# Design review: a minibinder against a cyclophilin-like domain

The target is a bacterial cyclophilin-like domain-containing protein.

Target sequence: MRIKISHNENIIKIRLDDNESSKSLYEQLPFSVKIEDYASIEKIFYPPKKLSIKNSPDGYQAKAGDVTYYAPWGDVAIFYKGFSYADKLIRLGEITEGRDVLKKLEGVEVVVEKDEISN

Starting binder sequence: RAKLDTLEDLKAAFDRVESLYNHYFPGGEQDEDATEPIVKQLIDDAENIIDDLLPLIKKTGDPDAIKLLEEAKELRRKLIAGYDEVVKLNQ

Backbone model:
Amino acid sequence: MRIKISHNENIIKIRLDDNESSKSLYEQLPFSVKIEDYASIEKIFYPPKKLSIKNSPDGYQAKAGDVTYYAPWGDVAIFYKGFSYADKLIRLGEITEGRDVLKKLEGVEVVVEKDEISN
Amino acid sequence: RAKLDTLEDLKAAFDRVESLYNHYFPGGEQDEDATEPIVKQLIDDAENIIDDLLPLIKKTGDPDAIKLLEEAKELRRKLIAGYDEVVKLNQ
Repeated sequence: MRIKISHNENIIKIRLDDNESSKSLYEQLPFSVKIEDYASIEKIFYPPKKLSIKNSPDGYQAKAGDVTYYAPWGDVAIFYKGFSYADKLIRLGEITEGRDVLKKLEGVEVVVEKDEISN
Repeated sequence: RAKLDTLEDLKAAFDRVESLYNHYFPGGEQDEDATEPIVKQLIDDAENIIDDLLPLIKKTGDPDAIKLLEEAKELRRKLIAGYDEVVKLNQ
């Protein structure tokens, strides 16, 4: 499962892992949401519906480039810095292209959609 | 951002905000990367945790939730002190 996030010429491509939370995000696409900075370590957006947390591990230690879901707040978090282990943080996948433009996306509406090859 | 209504989620959120405080104020001293917008965001998070704890405590009387409330109030006080220091240094 591959997705892209876009605003004007800025495109971020992501490879999603094969898990229940990632499938739950993929099935909601496409949508438009505001993307915002959180604590100068990640960019966040709120999917239209909360993601499934079925069979999710207890937590995760994010690294730069990770795409995650923070279940308590219901946000997808895209890390541009590593940080400490967090309970209830779920890895969804990772950025494959466009890390360099992630920080430019602040307070803007992005389109999140499937990025299917040969479809 | 969703309202938190379980002690487990409130503890997770508290631990995350506390970790960010310790990152930006190691040993209680402002790190060079601590900025007004960051600390303001952490204060808001601590206040939201406090606000979500109050109805849970009122409904359940859970002593662990009462303990977490005291910890969250202390974290908020430290964040506010940190915010005041960041503002002074930016002048």

All structures and binding effects described here are computed predictions, not laboratory measurements.

## 1. L20P

The starting binder is the first template, the design that a variant is built on and compared with. Its L20, in helix 1, rests against target Y38, A39 and F83. Introduced into this binder, L20P is a large setback for predicted binding.

The variant cannot be placed reliably on the target, so its contacts are unknown. Proline lacks the backbone NH that a helix needs and probably distorts helix 1. The template keeps L20.

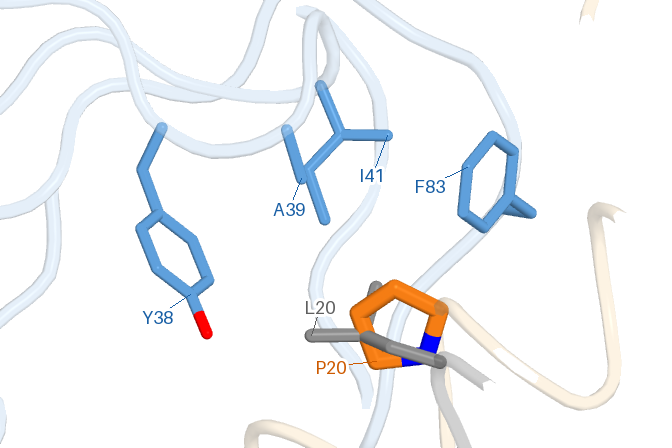
L20P beside target Y38, A39, I41 and F83, with the old side chain gray, the new one orange and target residues blue. Dashes in these pictures mark polar contacts in a single prediction; the text follows the consensus of the predictions, so the two can differ.

## 2. A13V

Binder A13, in helix 1, touches target W73 and makes a backbone hydrogen bond to target Y70. Put simply, A13V is predicted to make the binder stick more tightly.

Valine nestles against target Y70, P72 and W73. The hydrogen bond disappears, and binder L4, R16 and V17 lose contact with W73, but a better nonpolar fit among these rings apparently outweighs that. This variant becomes the template.

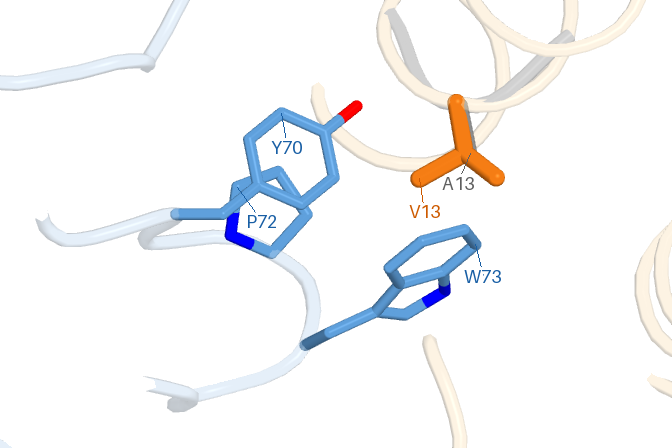
A13V with target Y70, P72 and W73.

## 3. E8Y

In helix 1, binder E8 lies along target K88 and forms a salt bridge with it. With E8Y, the modelled complex seems far more loosely bound.

Tyrosine still touches K88 but cannot pair with its charge, and binder D9 loses contact with target P72. The missing charge, the bulky ring's effect on its neighbors, or both could be responsible. The swap is dropped.

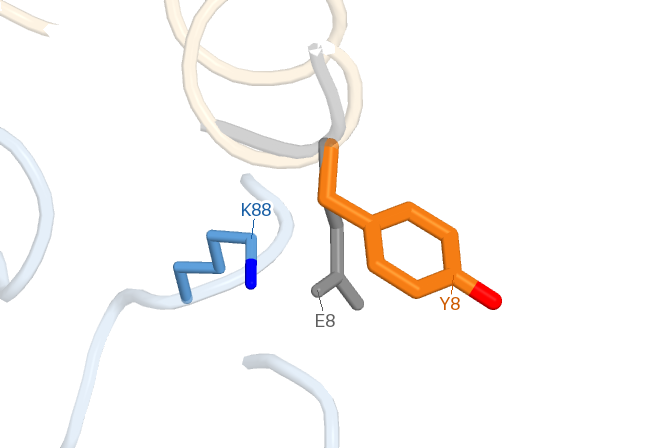
E8Y next to target K88.

## 4. R1M, R16W, Q41M and L42V

Binder R1, in the opening loop, touches target Y46 and W73, while R16 in helix 1 forms a salt bridge with target E42 and leans on Y70. In helix 2, binder Q41 hydrogen-bonds to the backbone of target D37 and A39 and touches Y38, which binder L42 only grazes. In this model, the four swaps appear to leave the binder much worse at binding.

M1 retains only target W73, and V42 has no steady partner. W16 spreads over target Y38, I41, W73, F79, F83 and A86, M41 touches target Y38 and A39, and binder D9 stops packing against target K88. The added nonpolar contact may not repay the lost salt bridge and hydrogen bonds, though no swap can be singled out. The template stands.

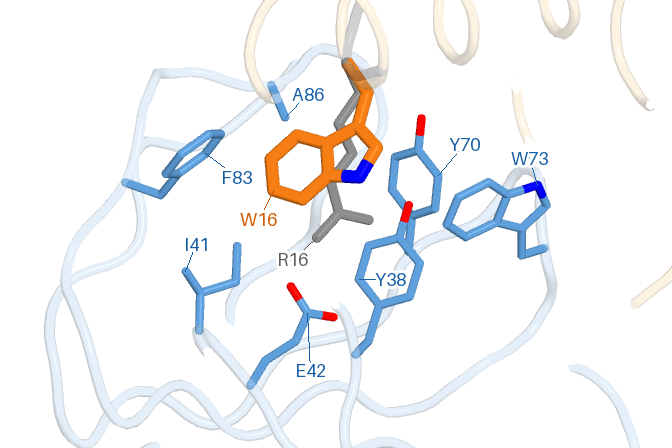
R16W among target Y38, I41, E42, Y70, W73, F83 and A86.

## 5. E8D

This swap shortens binder E8, the helix 1 partner of target K88, while keeping its charge. The E8D variant is about level with the template in predicted binding.

Aspartate hardly reaches K88, so this salt bridge looks dispensable. That suggests E8Y suffers more from its ring, or from removing the negative charge, than from breaking the bridge itself. E8 stays.

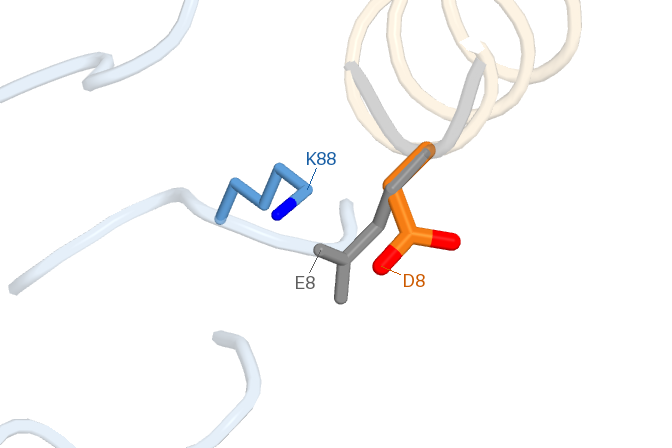
E8D beside target K88.

## 6. R1L, E8N, D9A and S19F

Binder R1 touches target Y46 and W73 from the loop. In helix 1, E8 and D9 pair with target K88, D9 also meets target P72, and S19 lies against target F83. Following these swaps, the binder is expected to bind far less tightly.

No dependable bound arrangement emerges. Removing both acids near K88 or crowding F83 could contribute, but there are no contacts to check this against. None of the swaps is kept.

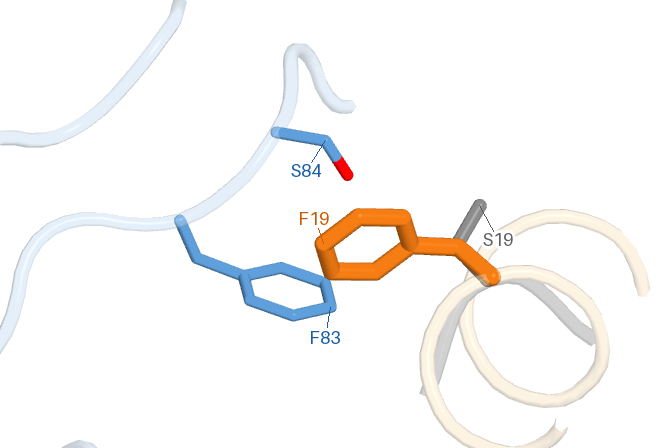
S19F, laid onto the earlier design's pose, near target F83 and S84.

## 7. A2E

Binder A2, in the opening loop, only brushes target K50 and W73. Introduced into the template, A2E is an essentially neutral change for predicted binding.

Glutamate gains a salt bridge with K50. Such a pair on a flexible loop may do little more than repay the cost of shedding water. The template is unchanged.

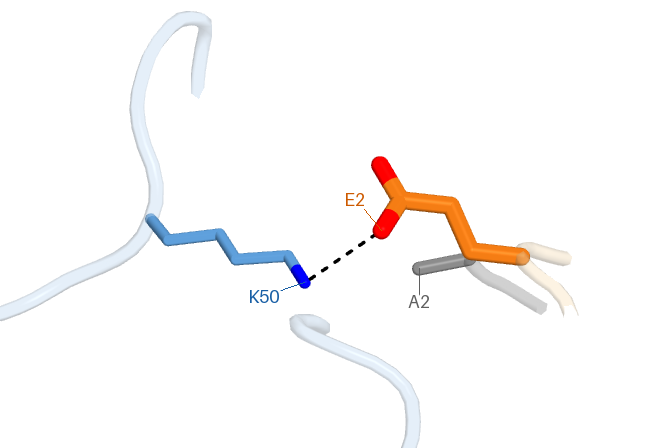
A2E with target K50.

## 8. L4I

In the same loop, binder L4 sits against target P72. Put simply, L4I leaves the modelled binder sticking about as before.

Isoleucine also rests on P72, which suggests that this contact accepts either branching pattern. The swap is not adopted here.

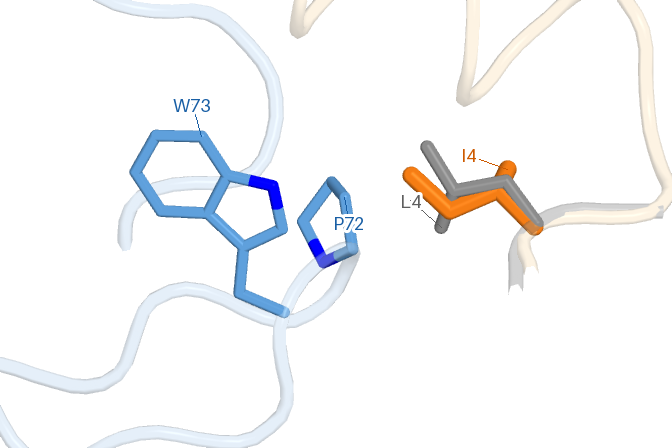
L4I near target P72 and W73.

## 9. D45S

Binder D45, in helix 2, hydrogen-bonds to target Y38 and lies against both Y38 and W73. With D45S, the predicted complex seems about as tightly bound.

Serine keeps the hydrogen bond without the packing, and binder R1 lets go of target Y46 and W73. Those lost contacts apparently add little. The template stays as it is.

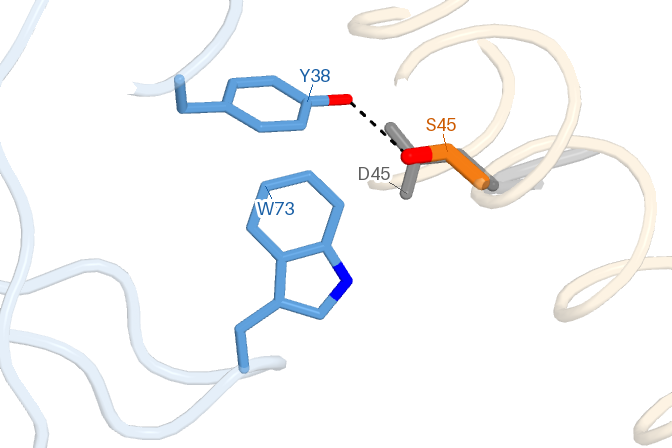
D45S with target Y38 and W73.

## 10. V13L

Binder V13, in helix 1, fits against target Y70, P72 and W73. In this model, V13L appears to leave the binder worse at binding.

Leucine returns to alanine's pattern, touching W73 with a backbone hydrogen bond to Y70. Binder R1 also loses target Y46, and Q41 loses its bond to target D37. Alanine may be too small for this spot and leucine too long, shifting the binder. V13 stays.

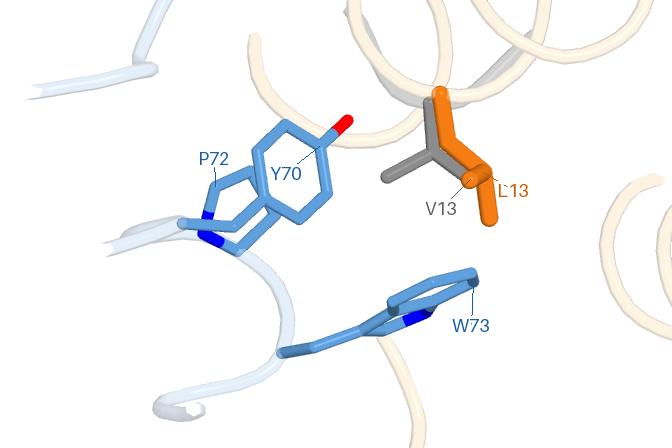
V13L against target Y70, P72 and W73.

## 11. L20I

This swap moves the branch point of binder L20, which meets target Y38, A39 and F83 from helix 1. The L20I variant is computed to bind much like the template.

Isoleucine keeps those partners and adds target I41. Binder V17 regains target W73 while S19 loses target F83, so gains and losses may cancel. Leucine is retained.

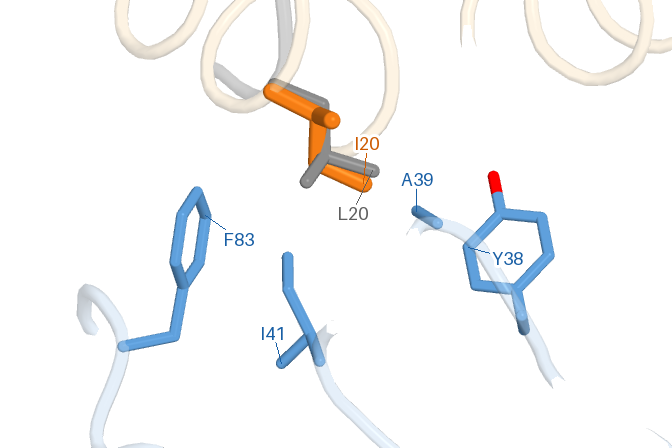
L20I among target Y38, A39, I41 and F83.

## 12. A2E, L4I, I38V and D45S

In the binder's loop, A2 brushes target K50 and W73, and L4 touches target P72. In helix 2, I38 rests on target A39 and S40, while D45 hydrogen-bonds to target Y38 and packs against it and W73. Following these swaps, the binder is expected to bind more tightly.

E2 pairs with K50, I4 stays on P72, V38 touches only A39, and S45 keeps the bond to Y38. Binder R1 again releases target Y46 and W73. Three of these swaps are neutral alone and I38V is untested alone, so the gain may come from I38V or from the combination; the contacts do not explain it. All four enter the template.

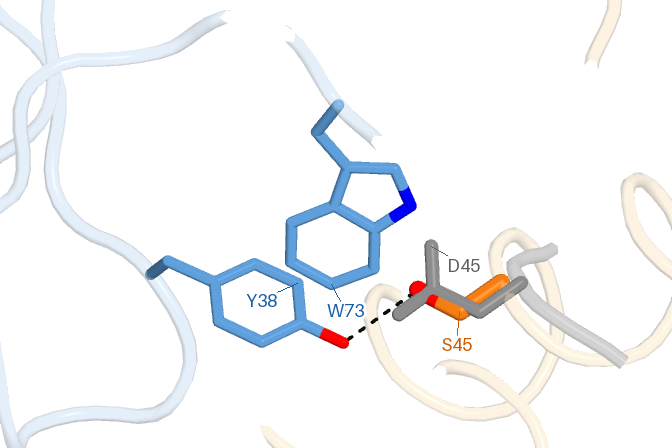
D45S, one of this variant's swaps, beside target Y38 and W73.

## 13. E2D, H23N, Q41S and S45A

Binder E2 pairs with target K50 from the loop, and H23 in helix 1 touches target F83. In helix 2, Q41 hydrogen-bonds to the backbone of target D37 and A39, and S45 to target Y38. Introduced together, these swaps are a major setback for predicted binding.

D2 and N23 keep their partners. S41 touches Y38 but misses the backbone, and A45 merely skims target Y38 and W73. The lost helix 2 hydrogen bonds are the likeliest cause, although neither position is isolated. The variant is set aside.

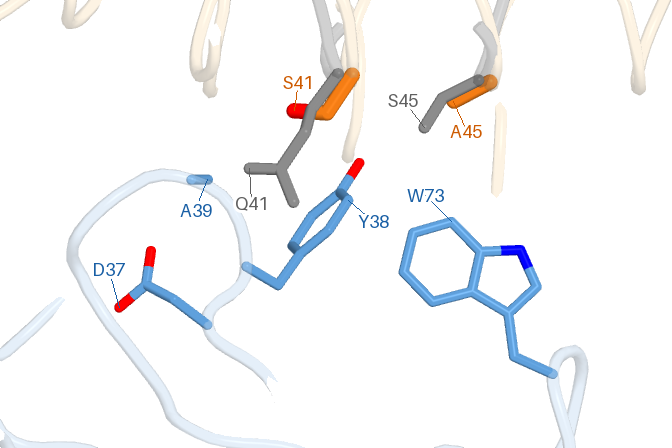
Q41S and S45A with target D37, Y38, A39 and W73.

## 14. L20K

This swap puts a charge in helix 1, where binder L20 meets target Y38, A39 and F83. Put simply, L20K is predicted to make the binder stick less tightly.

Lysine keeps those contacts, adds target I41 and forms a salt bridge with target E42, while binder V13 gains a backbone hydrogen bond to target Y70. Burying a charge in this largely nonpolar patch probably costs more than the additions return. L20 stays.

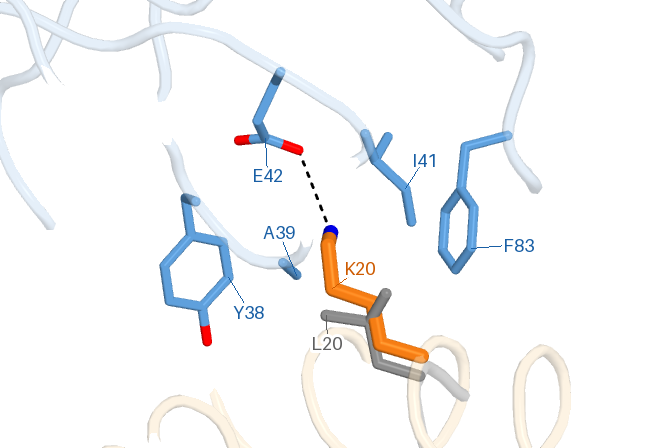
L20K among target Y38, A39, I41, E42 and F83.

## 15. E2G, I4S, R16N and Y24A

Binder loop residues E2 and I4 engage target K50 and P72, respectively. In helix 1, R16 pairs with target E42 and touches Y70, and Y24 hydrogen-bonds to the backbone of target A39. With these swaps, the modelled complex seems much more loosely bound.

G2 and N16 make only glancing contacts, and A24 has no steady one. S4 hydrogen-bonds to the P72 backbone, binder L20 reaches target I41, and binder D33 pairs with target K81, evidently without compensating. As in variant 4, replacing R16 accompanies a large drop, which implicates it without proving the case. The template is retained.

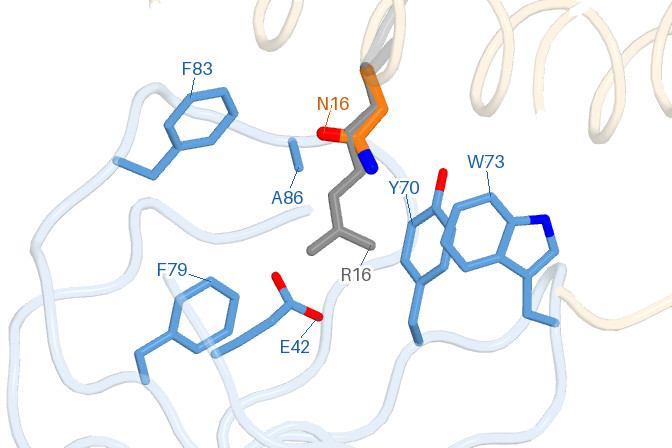
R16N near target E42, Y70, W73, F79, F83 and A86.

## 16. D9E, H23Y, Y24F and L42V

In helix 1, binder D9 touches target P72 and pairs with K88, H23 meets target F83, and Y24 bonds to the backbone of target A39. Binder L42, in helix 2, grazes target Y38 and A39. In this model, the swaps appear to leave the binder no better or worse at binding.

E9 touches P72 and K88 without the salt bridge, Y23 adds target I41, F24 trades its hydrogen bond for packing on A39, and V42 still grazes Y38. Binder D33 pairs with target K81, and binder V38 reaches target S40. The lost polar contacts are perhaps minor, or offset by these gains. The swaps are not carried forward.

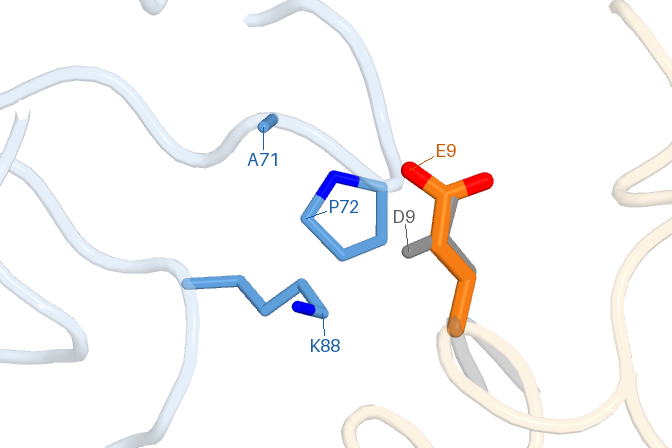
D9E beside target A71, P72 and K88.

## The resulting design

Variant 12 is the best overall. It carries A2E, L4I, A13V, I38V and D45S, has a confidently modelled interface, and is predicted to bind far better than the starting binder.

Final sequence: REKIDTLEDLKAVFDRVESLYNHYFPGGEQDEDATEPVVKQLIDSAENIIDDLLPLIKKTGDPDAIKLLEEAKELRRKLIAGYDEVVKLNQ

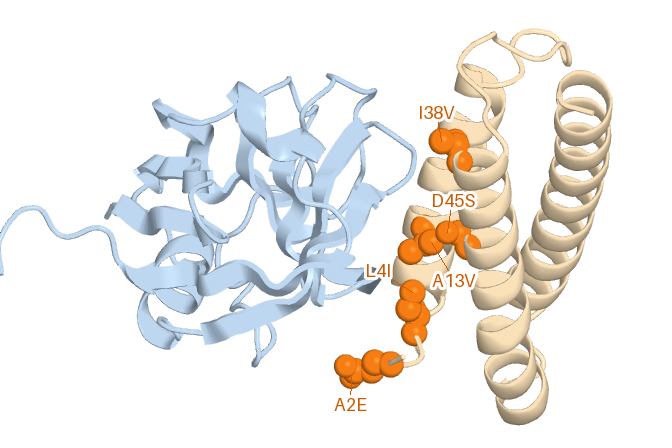
The whole final complex, with the target pale blue, the binder pale orange and side chains that differ from the start as orange spheres.

## What this target wants

The predictions favor well-fitted nonpolar side chains at two helix 1 positions. Binder position 13 prefers valine to alanine or leucine against target Y70, P72 and W73. Position 20 takes leucine or isoleucine against target Y38, A39 and F83, while lysine and especially proline are disfavored.

They also favor keeping binder R16 paired with target E42, Q41 reaching the backbone of target D37 and A39, and serine or aspartate at position 45 bonded to target Y38. The case for these polar contacts is less certain, because it rests on grouped swaps.

Salt bridges to target K50 and K88 look individually optional, though binder position 8 fares much better as an acid than as tyrosine. E2, I4, V38 and S45 are favored as a set. Avoid trading polar anchors for bulk or placing charge in the nonpolar patch, since extra contacts there do not reliably mean tighter predicted binding.